Side-chain substitutions in a minibinder against a Flavobacteriaceae transglutaminase

The target was a transglutaminase from Flavobacteriaceae: MNTKYLEETYYYDYNSTQIQNLIQEACLLTSNQEKIENLYLKVRDNWRYSPFEIGLTEEHYKASTIAKKQQAHCIDKAIILIAGLRALDIPARLRLAKVSNHIATERLEAKLGTNELAPHGLVDVFLNGQWKKCSPAFNKELCKMYNVDVLDFDGTEDSVMQEYNKDSDKFMTYLEDYGHFEDVPLDYIKSIFKDNYPELYKTYLGAKNIQF

The starting design was a 67-residue minibinder: MMSKEELEKEFEKVQKKIVDASGFNGKMDSVQAPFVLDLFYKEGKKLGLTEEQARQLTEEKVKEYNQ

Co-folded model of the target and the binder:
Amino acid sequence: MNTKYLEETYYYDYNSTQIQNLIQEACLLTSNQEKIENLYLKVRDNWRYSPFEIGLTEEHYKASTIAKKQQAHCIDKAIILIAGLRALDIPARLRLAKVSNHIATERLEAKLGTNELAPHGLVDVFLNGQWKKCSPAFNKELCKMYNVDVLDFDGTEDSVMQEYNKDSDKFMTYLEDYGHFEDVPLDYIKSIFKDNYPELYKTYLGAKNIQF
Amino acid sequence: MMSKEELEKEFEKVQKKIVDASGFNGKMDSVQAPFVLDLFYKEGKKLGLTEEQARQLTEEKVKEYNQ
Repeated sequence: MNTKYLEETYYYDYNSTQIQNLIQEACLLTSNQEKIENLYLKVRDNWRYSPFEIGLTEEHYKASTIAKKQQAHCIDKAIILIAGLRALDIPARLRLAKVSNHIATERLEAKLGTNELAPHGLVDVFLNGQWKKCSPAFNKELCKMYNVDVLDFDGTEDSVMQEYNKDSDKFMTYLEDYGHFEDVPLDYIKSIFKDNYPELYKTYLGAKNIQF
Repeated sequence: MMSKEELEKEFEKVQKKIVDASGFNGKMDSVQAPFVLDLFYKEGKKLGLTEEQARQLTEEKVKEYNQ
């Protein structure tokens, strides 16, 4: 039933050295809940959140390629987490959404023309007969800077970004759910980008990435 | 309400608080800088700075941290 969400793919290349190294501690834990929590925290904090490069090539979204970097955007971090979870025999899948974003807005909005980010990456994780969703995007240092609670996740409850920080400033609002996917739907991701940012898409047609 | 000097003094306090929360030691790296600048801009507007004033004072402060 969930075997398709356990498969290694070109993108979720979890037999790679990078992903095998990532899961070393979690492999020693007894329960899937403990494994999920351990891996979530590693992915959340071992790659600094950076929304300023959007990859346009298949290789960019390969888990082992992303894992070699020191920084990553929301979809990148989702891919690392999914690859690691599947390597631990825990079903996981990519979820995509449209969000209203209030992080780094001056720089992002100058190029995008809006504070809406589409698509934004999330992870669905299967535990004890249920799917729960999480965001591993924002490392603890970023959350401290923006005065927002750091997210934790162990598979028992949804863990997604708050609408407001502790100062009642807007932080992130989920606007549209694009659903979940068996593998990385790169063509669909590009089509969402084209629909939401047609001038930017046209400018970067054929490029390897978009820099902000 | 505030004088220009008082406003700049209050903005410097807010900037220091953000820098301390960022954890960098005297020089922003390329990952931190956009977030620090974003927060400087937003907090300046909360103090009553115009968009242009907040941007200008933020840019001046970035030069100080990069020298």

Nothing was measured in the laboratory, and all structures and effects on binding were computed predictions.

Step 1 substituted F to G at position 35, in helix 2 of the binder. The phenylalanine had nestled among target residues Y49, P51, F52, I103, A104, L142 and Y146. Predicted affinity decreased sharply, and no reliable binding arrangement emerged. Glycine has no side chain, so it presumably left this hydrophobic pocket empty. The starting design remained the template, the best design so far and the basis for the next substitution.

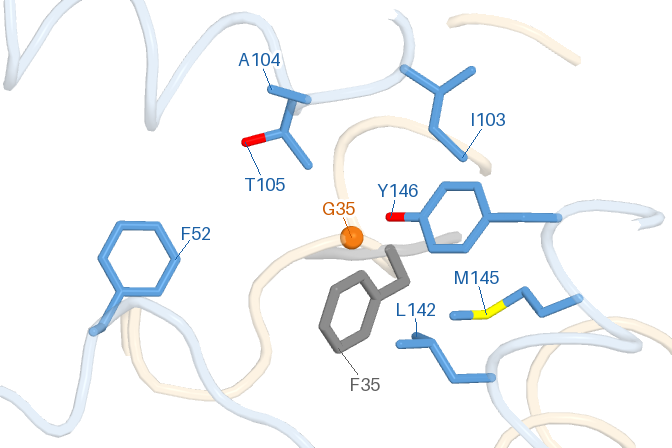
F to G at position 35, with the old residue in gray, the new in orange, and target residues including F52, L142 and Y146 in blue. In every panel, a dashed line is a polar contact in that particular model; the discussion ignores those that don't recur across predictions.

Step 2 combined D to E at position 38 with L to I at position 39, both in helix 2. The aspartate had hydrogen-bonded to the target backbone at A104 and T105 and to target Y146, while the leucine lay against target M145 and Y146. The variant ranked far lower and could not be placed with confidence. Both substitutions preserved chemical character, which suggested that side-chain shape mattered at one site or both.

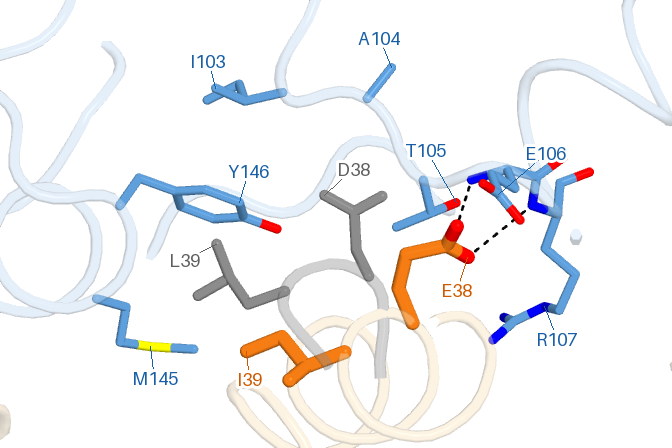
D to E at position 38 and L to I at position 39, with target A104, T105, M145 and Y146.

Step 3 made S to A at position 22, in helix 1, and F to I at position 24, in the following loop. The serine had touched target M145, and the phenylalanine had no lasting target contact. The modelled interaction got stronger, and this design became the template. Binder A22 still met M145, and I24 made no steady contact. Alanine may have suited the nonpolar methionine better than serine did, but neither substitution was tried alone.

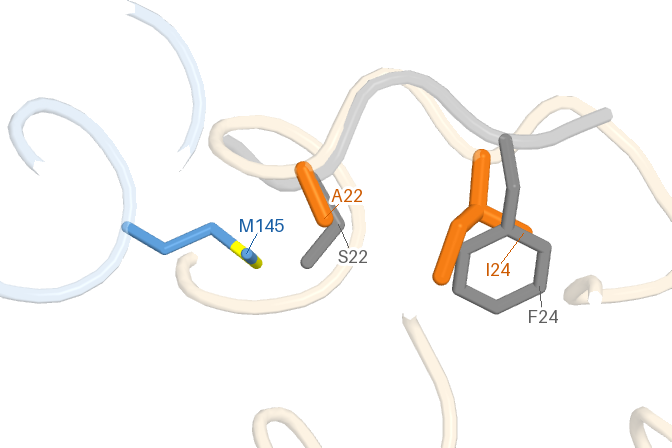
S to A at position 22 and F to I at position 24, with target M145.

Step 4 paired F to Y at position 35 with K to V at position 46, further along helix 2. The ring had filled its pocket, now also touching target M145, and the lysine had formed a salt bridge with target D169. The calculation strongly disfavored the pair and gave no dependable complex. Burying a hydroxyl, losing the salt bridge, or both could have been responsible.

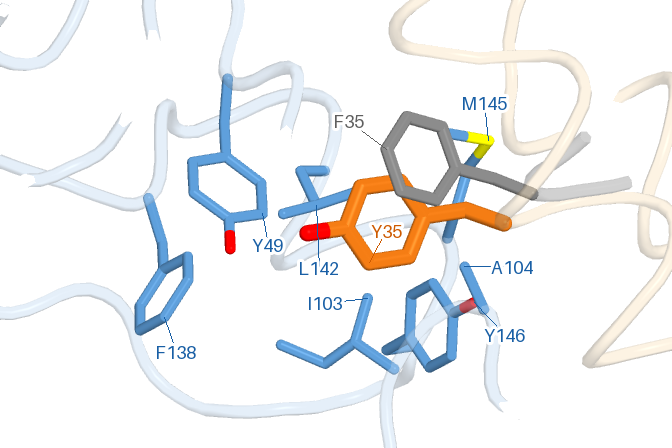
F to Y at position 35, laid onto the template's pose, with target Y49, F138, L142 and Y146.

Step 5 introduced D to T at position 38 and K to L at position 42, also in helix 2. The aspartate had hydrogen-bonded to target A104, T105 and Y146, and the lysine to target T105 and the backbone of H102. This design was far inferior by the score, and its placement was uncertain. Threonine probably could not reproduce the carboxylate's bonds, and a leucine side chain can form none.

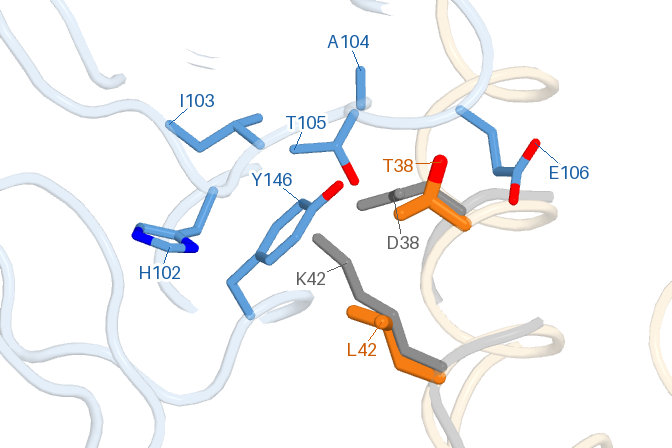
D to T at position 38 and K to L at position 42, overlaid on the template's pose, with target H102, A104, T105 and Y146.

In step 6, F to D at position 35 accompanied Y to L at position 41. The phenylalanine had occupied the hydrophobic pocket, and the tyrosine, on the same helix, had leaned on target E106. Predicted affinity decreased greatly, with no trustworthy pose. Burying a charge among nonpolar residues was a likely cost, although the share of position 41 was unknown.

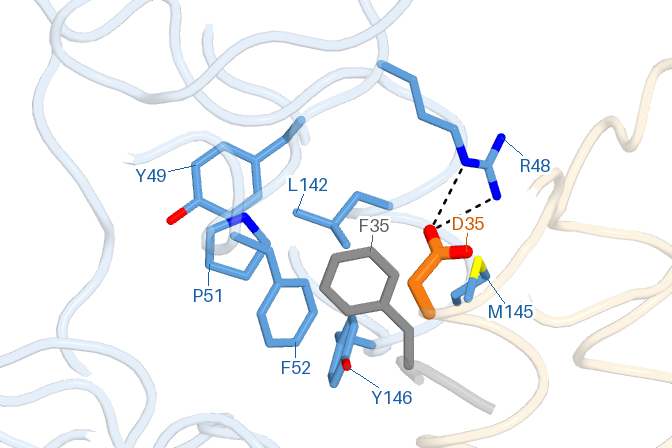
F to D at position 35, with target Y49, P51, F52 and Y146.

Step 7 tried F to V at position 35 with K to H at position 42, replacing the pocket ring and the lysine bonded to target H102 and T105. The design ranked much lower, and the model settled on no clear arrangement. Valine may have been too small for the pocket, and histidine too short to reach the lysine's partners.

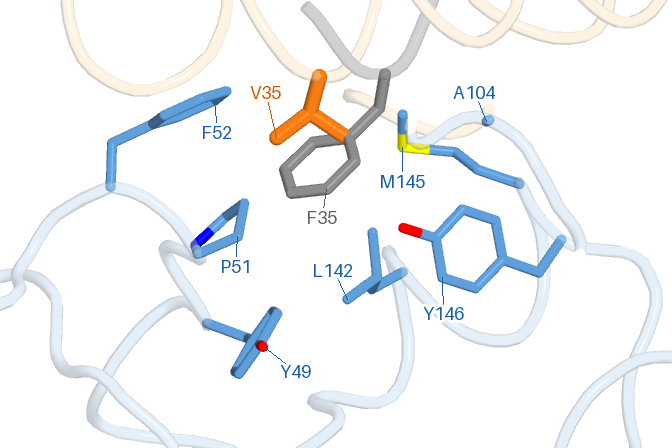
F to V at position 35, with target P51, F52, A104 and L142.

Step 8 joined V to L at position 31, in the loop before helix 2, with Y to S at position 41. The valine had rested on target R48 and the tyrosine on target E106. The modelled interaction got much weaker. The new leucine reached target Q71 as well as R48, but the serine only grazed E106. On the binder, Q32 gained contact with target R48, K45 formed a salt bridge with target E106, D38 came close to that same negative charge, and K42 lost its bond to target T105. Lost aromatic packing and charge repulsion may have outweighed the gains.

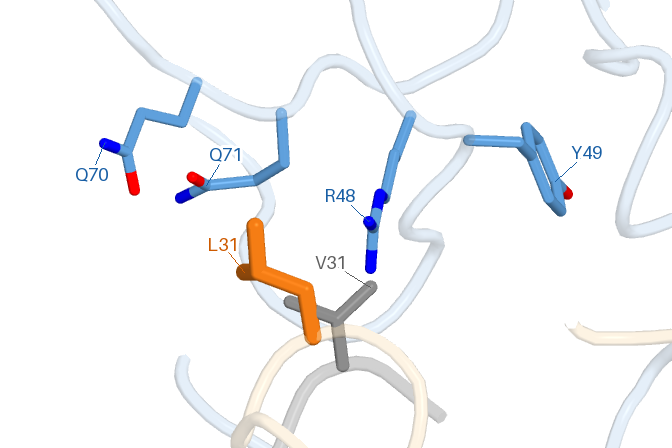
V to L at position 31, with target R48, Y49, Q70 and Q71.

Step 9 made F to I at position 35 and K to P at position 42, where the old residues had filled the pocket and bonded to target H102 and T105, respectively. The variant was heavily disfavored by the calculation and had no convincing pose. Branched isoleucine may have fitted poorly in place of a flat ring, and proline may have distorted helix 2.

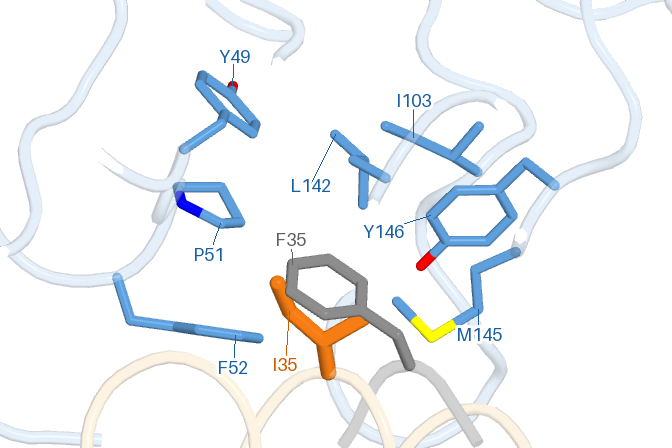
F to I at position 35, with target Y49, F52, I103 and Y146.

Step 10 combined V to K at position 36, in helix 2, with R to L at position 55, in helix 3. The valine had only brushed target M145, whereas the arginine had formed a salt bridge with target E106. Predicted affinity decreased steeply, and the binding geometry was unresolved. Either the lost ion pair or a new charge beside the hydrophobic patch might have explained it.

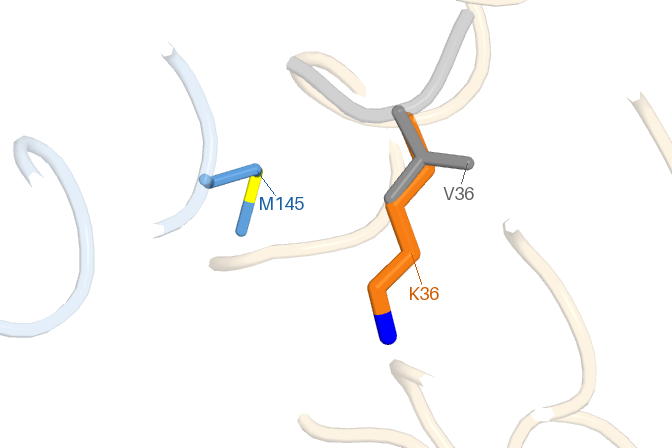
V to K at position 36, with target M145.

Step 11 was a single substitution, L to A at position 39, where leucine had covered target M145 and Y146. By the score it was much inferior. Alanine scarcely reached either residue, binder D38 lost its bond to the target backbone at T105, and binder K42 also let go of T105. Binder E43 moved near the like-charged target D167. The leucine's bulk apparently provided packing and steadied the neighboring hydrogen bonds.

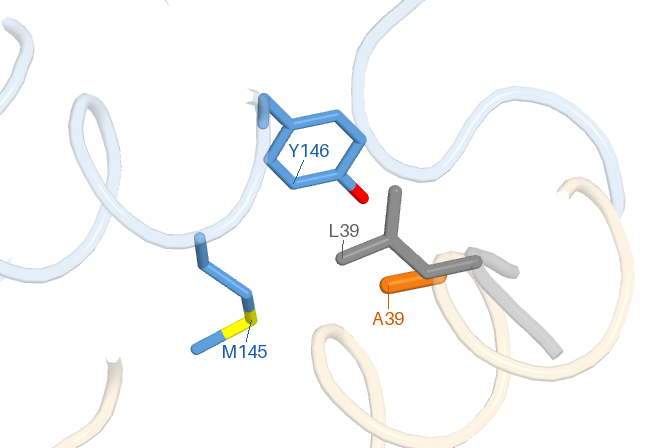
L to A at position 39, with target M145 and Y146.

Step 12 substituted T to S at position 58, a helix 3 site with no persistent target contact. Predicted affinity increased greatly, and the variant became the template. The serine made no steady contact either. Elsewhere, binder V31 reached target Q71 and binder Q32 hydrogen-bonded to target E141, although binder D29 approached that same acidic residue and K42 lost its bond to target T105. These mixed changes did not clearly explain so large a gain.

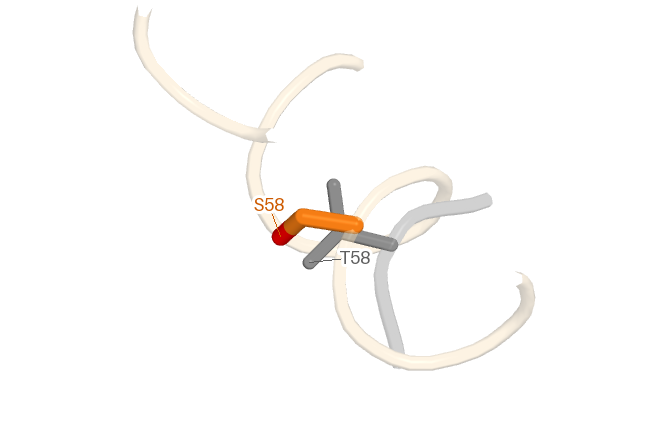
T to S at position 58, with no target residue near enough to be drawn.

Step 13 coupled P to R at position 34, early in helix 2, with L to A at position 39. The proline had sat against target F52 and the leucine against target M145 and Y146. The pair ranked far lower than the new template. Arginine kept the F52 contact and hydrogen-bonded to the target backbone at F212, while alanine touched only M145. Among other shifts, binder Q32 lost its bond to target E141, and binder D38 its bond to the target backbone at T105. Given step 11, the alanine could have accounted for the drop, leaving the arginine's effect unclear.

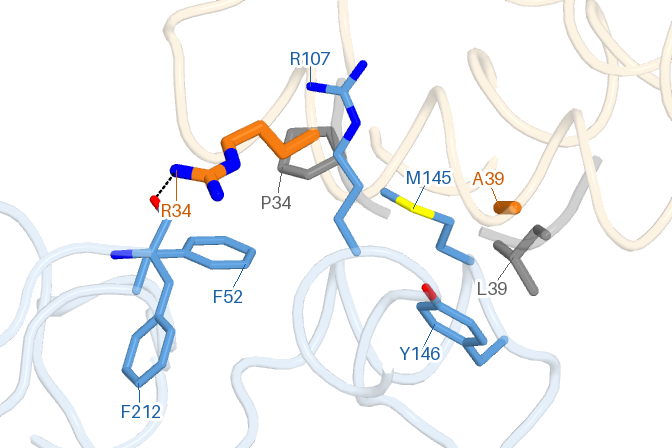
P to R at position 34 and L to A at position 39, with target F52, M145, Y146 and F212.

Step 14 made F to S at position 35, replacing the ring that lay between target F52, L142 and their neighbors. The modelled interaction became far weaker, and no credible complex was found. A small polar side chain presumably could not fill the greasy cavity.

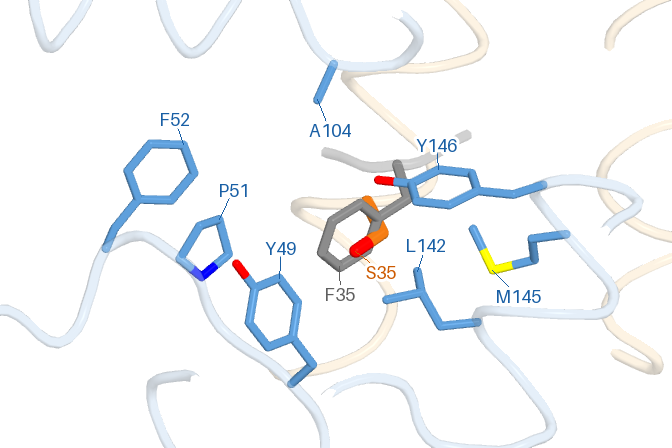
F to S at position 35, with target Y49, F52, L142 and Y146.

Step 15 tried D to E at position 38 on its own. The aspartate had lain against target A104 and bonded to Y146 and the backbone of A104 and T105. The calculation disfavored the change by a wide margin. Yet glutamate kept all these partners and added a further bond to T105, so the contacts did not account for the result. Fitting a longer side chain into the same space may have introduced strain.

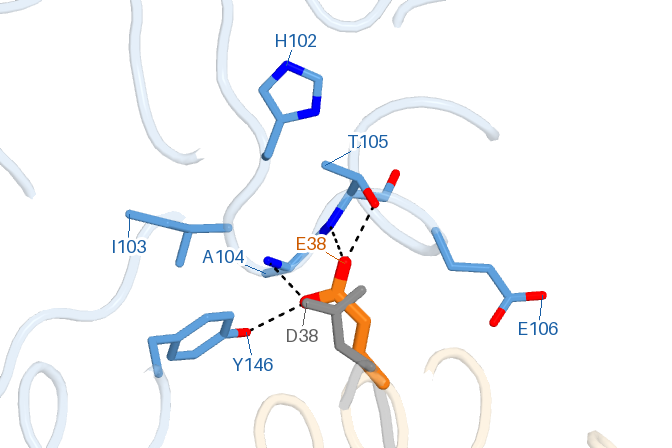
D to E at position 38, with target A104, T105 and Y146.

Step 16 brought together L to Y at position 39 and K to I at position 42. The leucine had contacted target M145 and Y146, and the lysine had bonded to the target backbone at H102. The design was far inferior by the score and could not be positioned reliably. Tyrosine may have crowded the patch, and the isoleucine side chain had no hydrogen bond to offer.

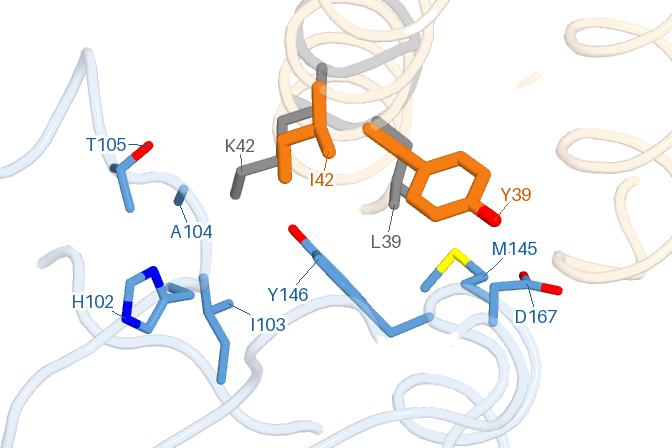
L to Y at position 39 and K to I at position 42, superimposed on the template's pose, with target H102, M145 and Y146.

Step 17 substituted F to M at position 35, where the ring had spanned the pocket from target Y49 to I103 and Y146. Predicted affinity decreased sharply. Methionine retained target P51, F52, L142, M145 and Y146 but missed Y49, I103 and A104. Nearby contacts also shifted, and binder Q32 lost its bond to target E141. Hydrophobicity alone seemed insufficient without the ring's breadth and rigidity.

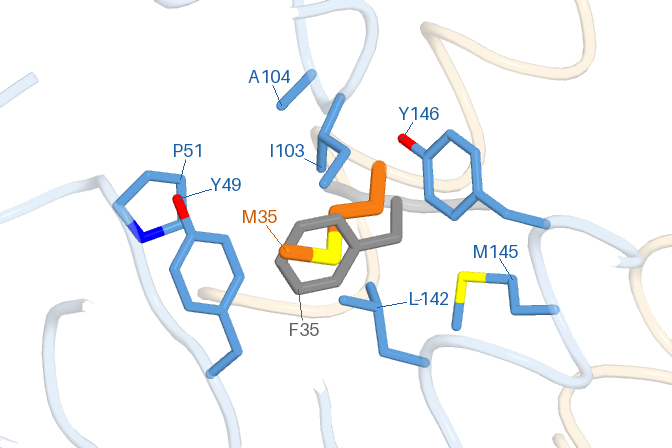
F to M at position 35, with target Y49, P51, I103, A104 and Y146.

The best design overall came from step 12 and ranked far higher than the start. It carried S to A at position 22, F to I at position 24 and T to S at position 58.

Its sequence was: MMSKEELEKEFEKVQKKIVDAAGINGKMDSVQAPFVLDLFYKEGKKLGLTEEQARQLSEEKVKEYNQ

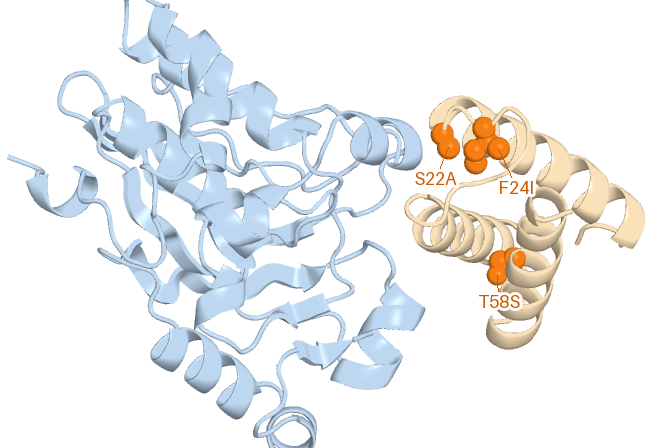
The whole final complex, with the target in pale blue, the binder in pale orange, and side chains that differ from the start as orange spheres.

Against this target, the predictions favored an interface carried by binder helix 2: phenylalanine at position 35 to fill the hydrophobic pocket, aspartate at 38 to bond with target Y146 and the backbone of A104 and T105, and leucine at 39 to cover target M145 and Y146. Around this core, the best design kept binder Y41 against target E106, binder K42 bonded to the target backbone at H102, and salt bridges from binder D29, K46 and R55 to target R48, D169 and E106, respectively, although none of these was tested alone. Serine at binder position 58 and the pairing of A22 with I24 were also favored, for less certain reasons. The predictions argued against smaller, polar or flexible replacements at position 35, a longer acid at 38 and a shortened side chain at 39, even when new contacts appeared elsewhere.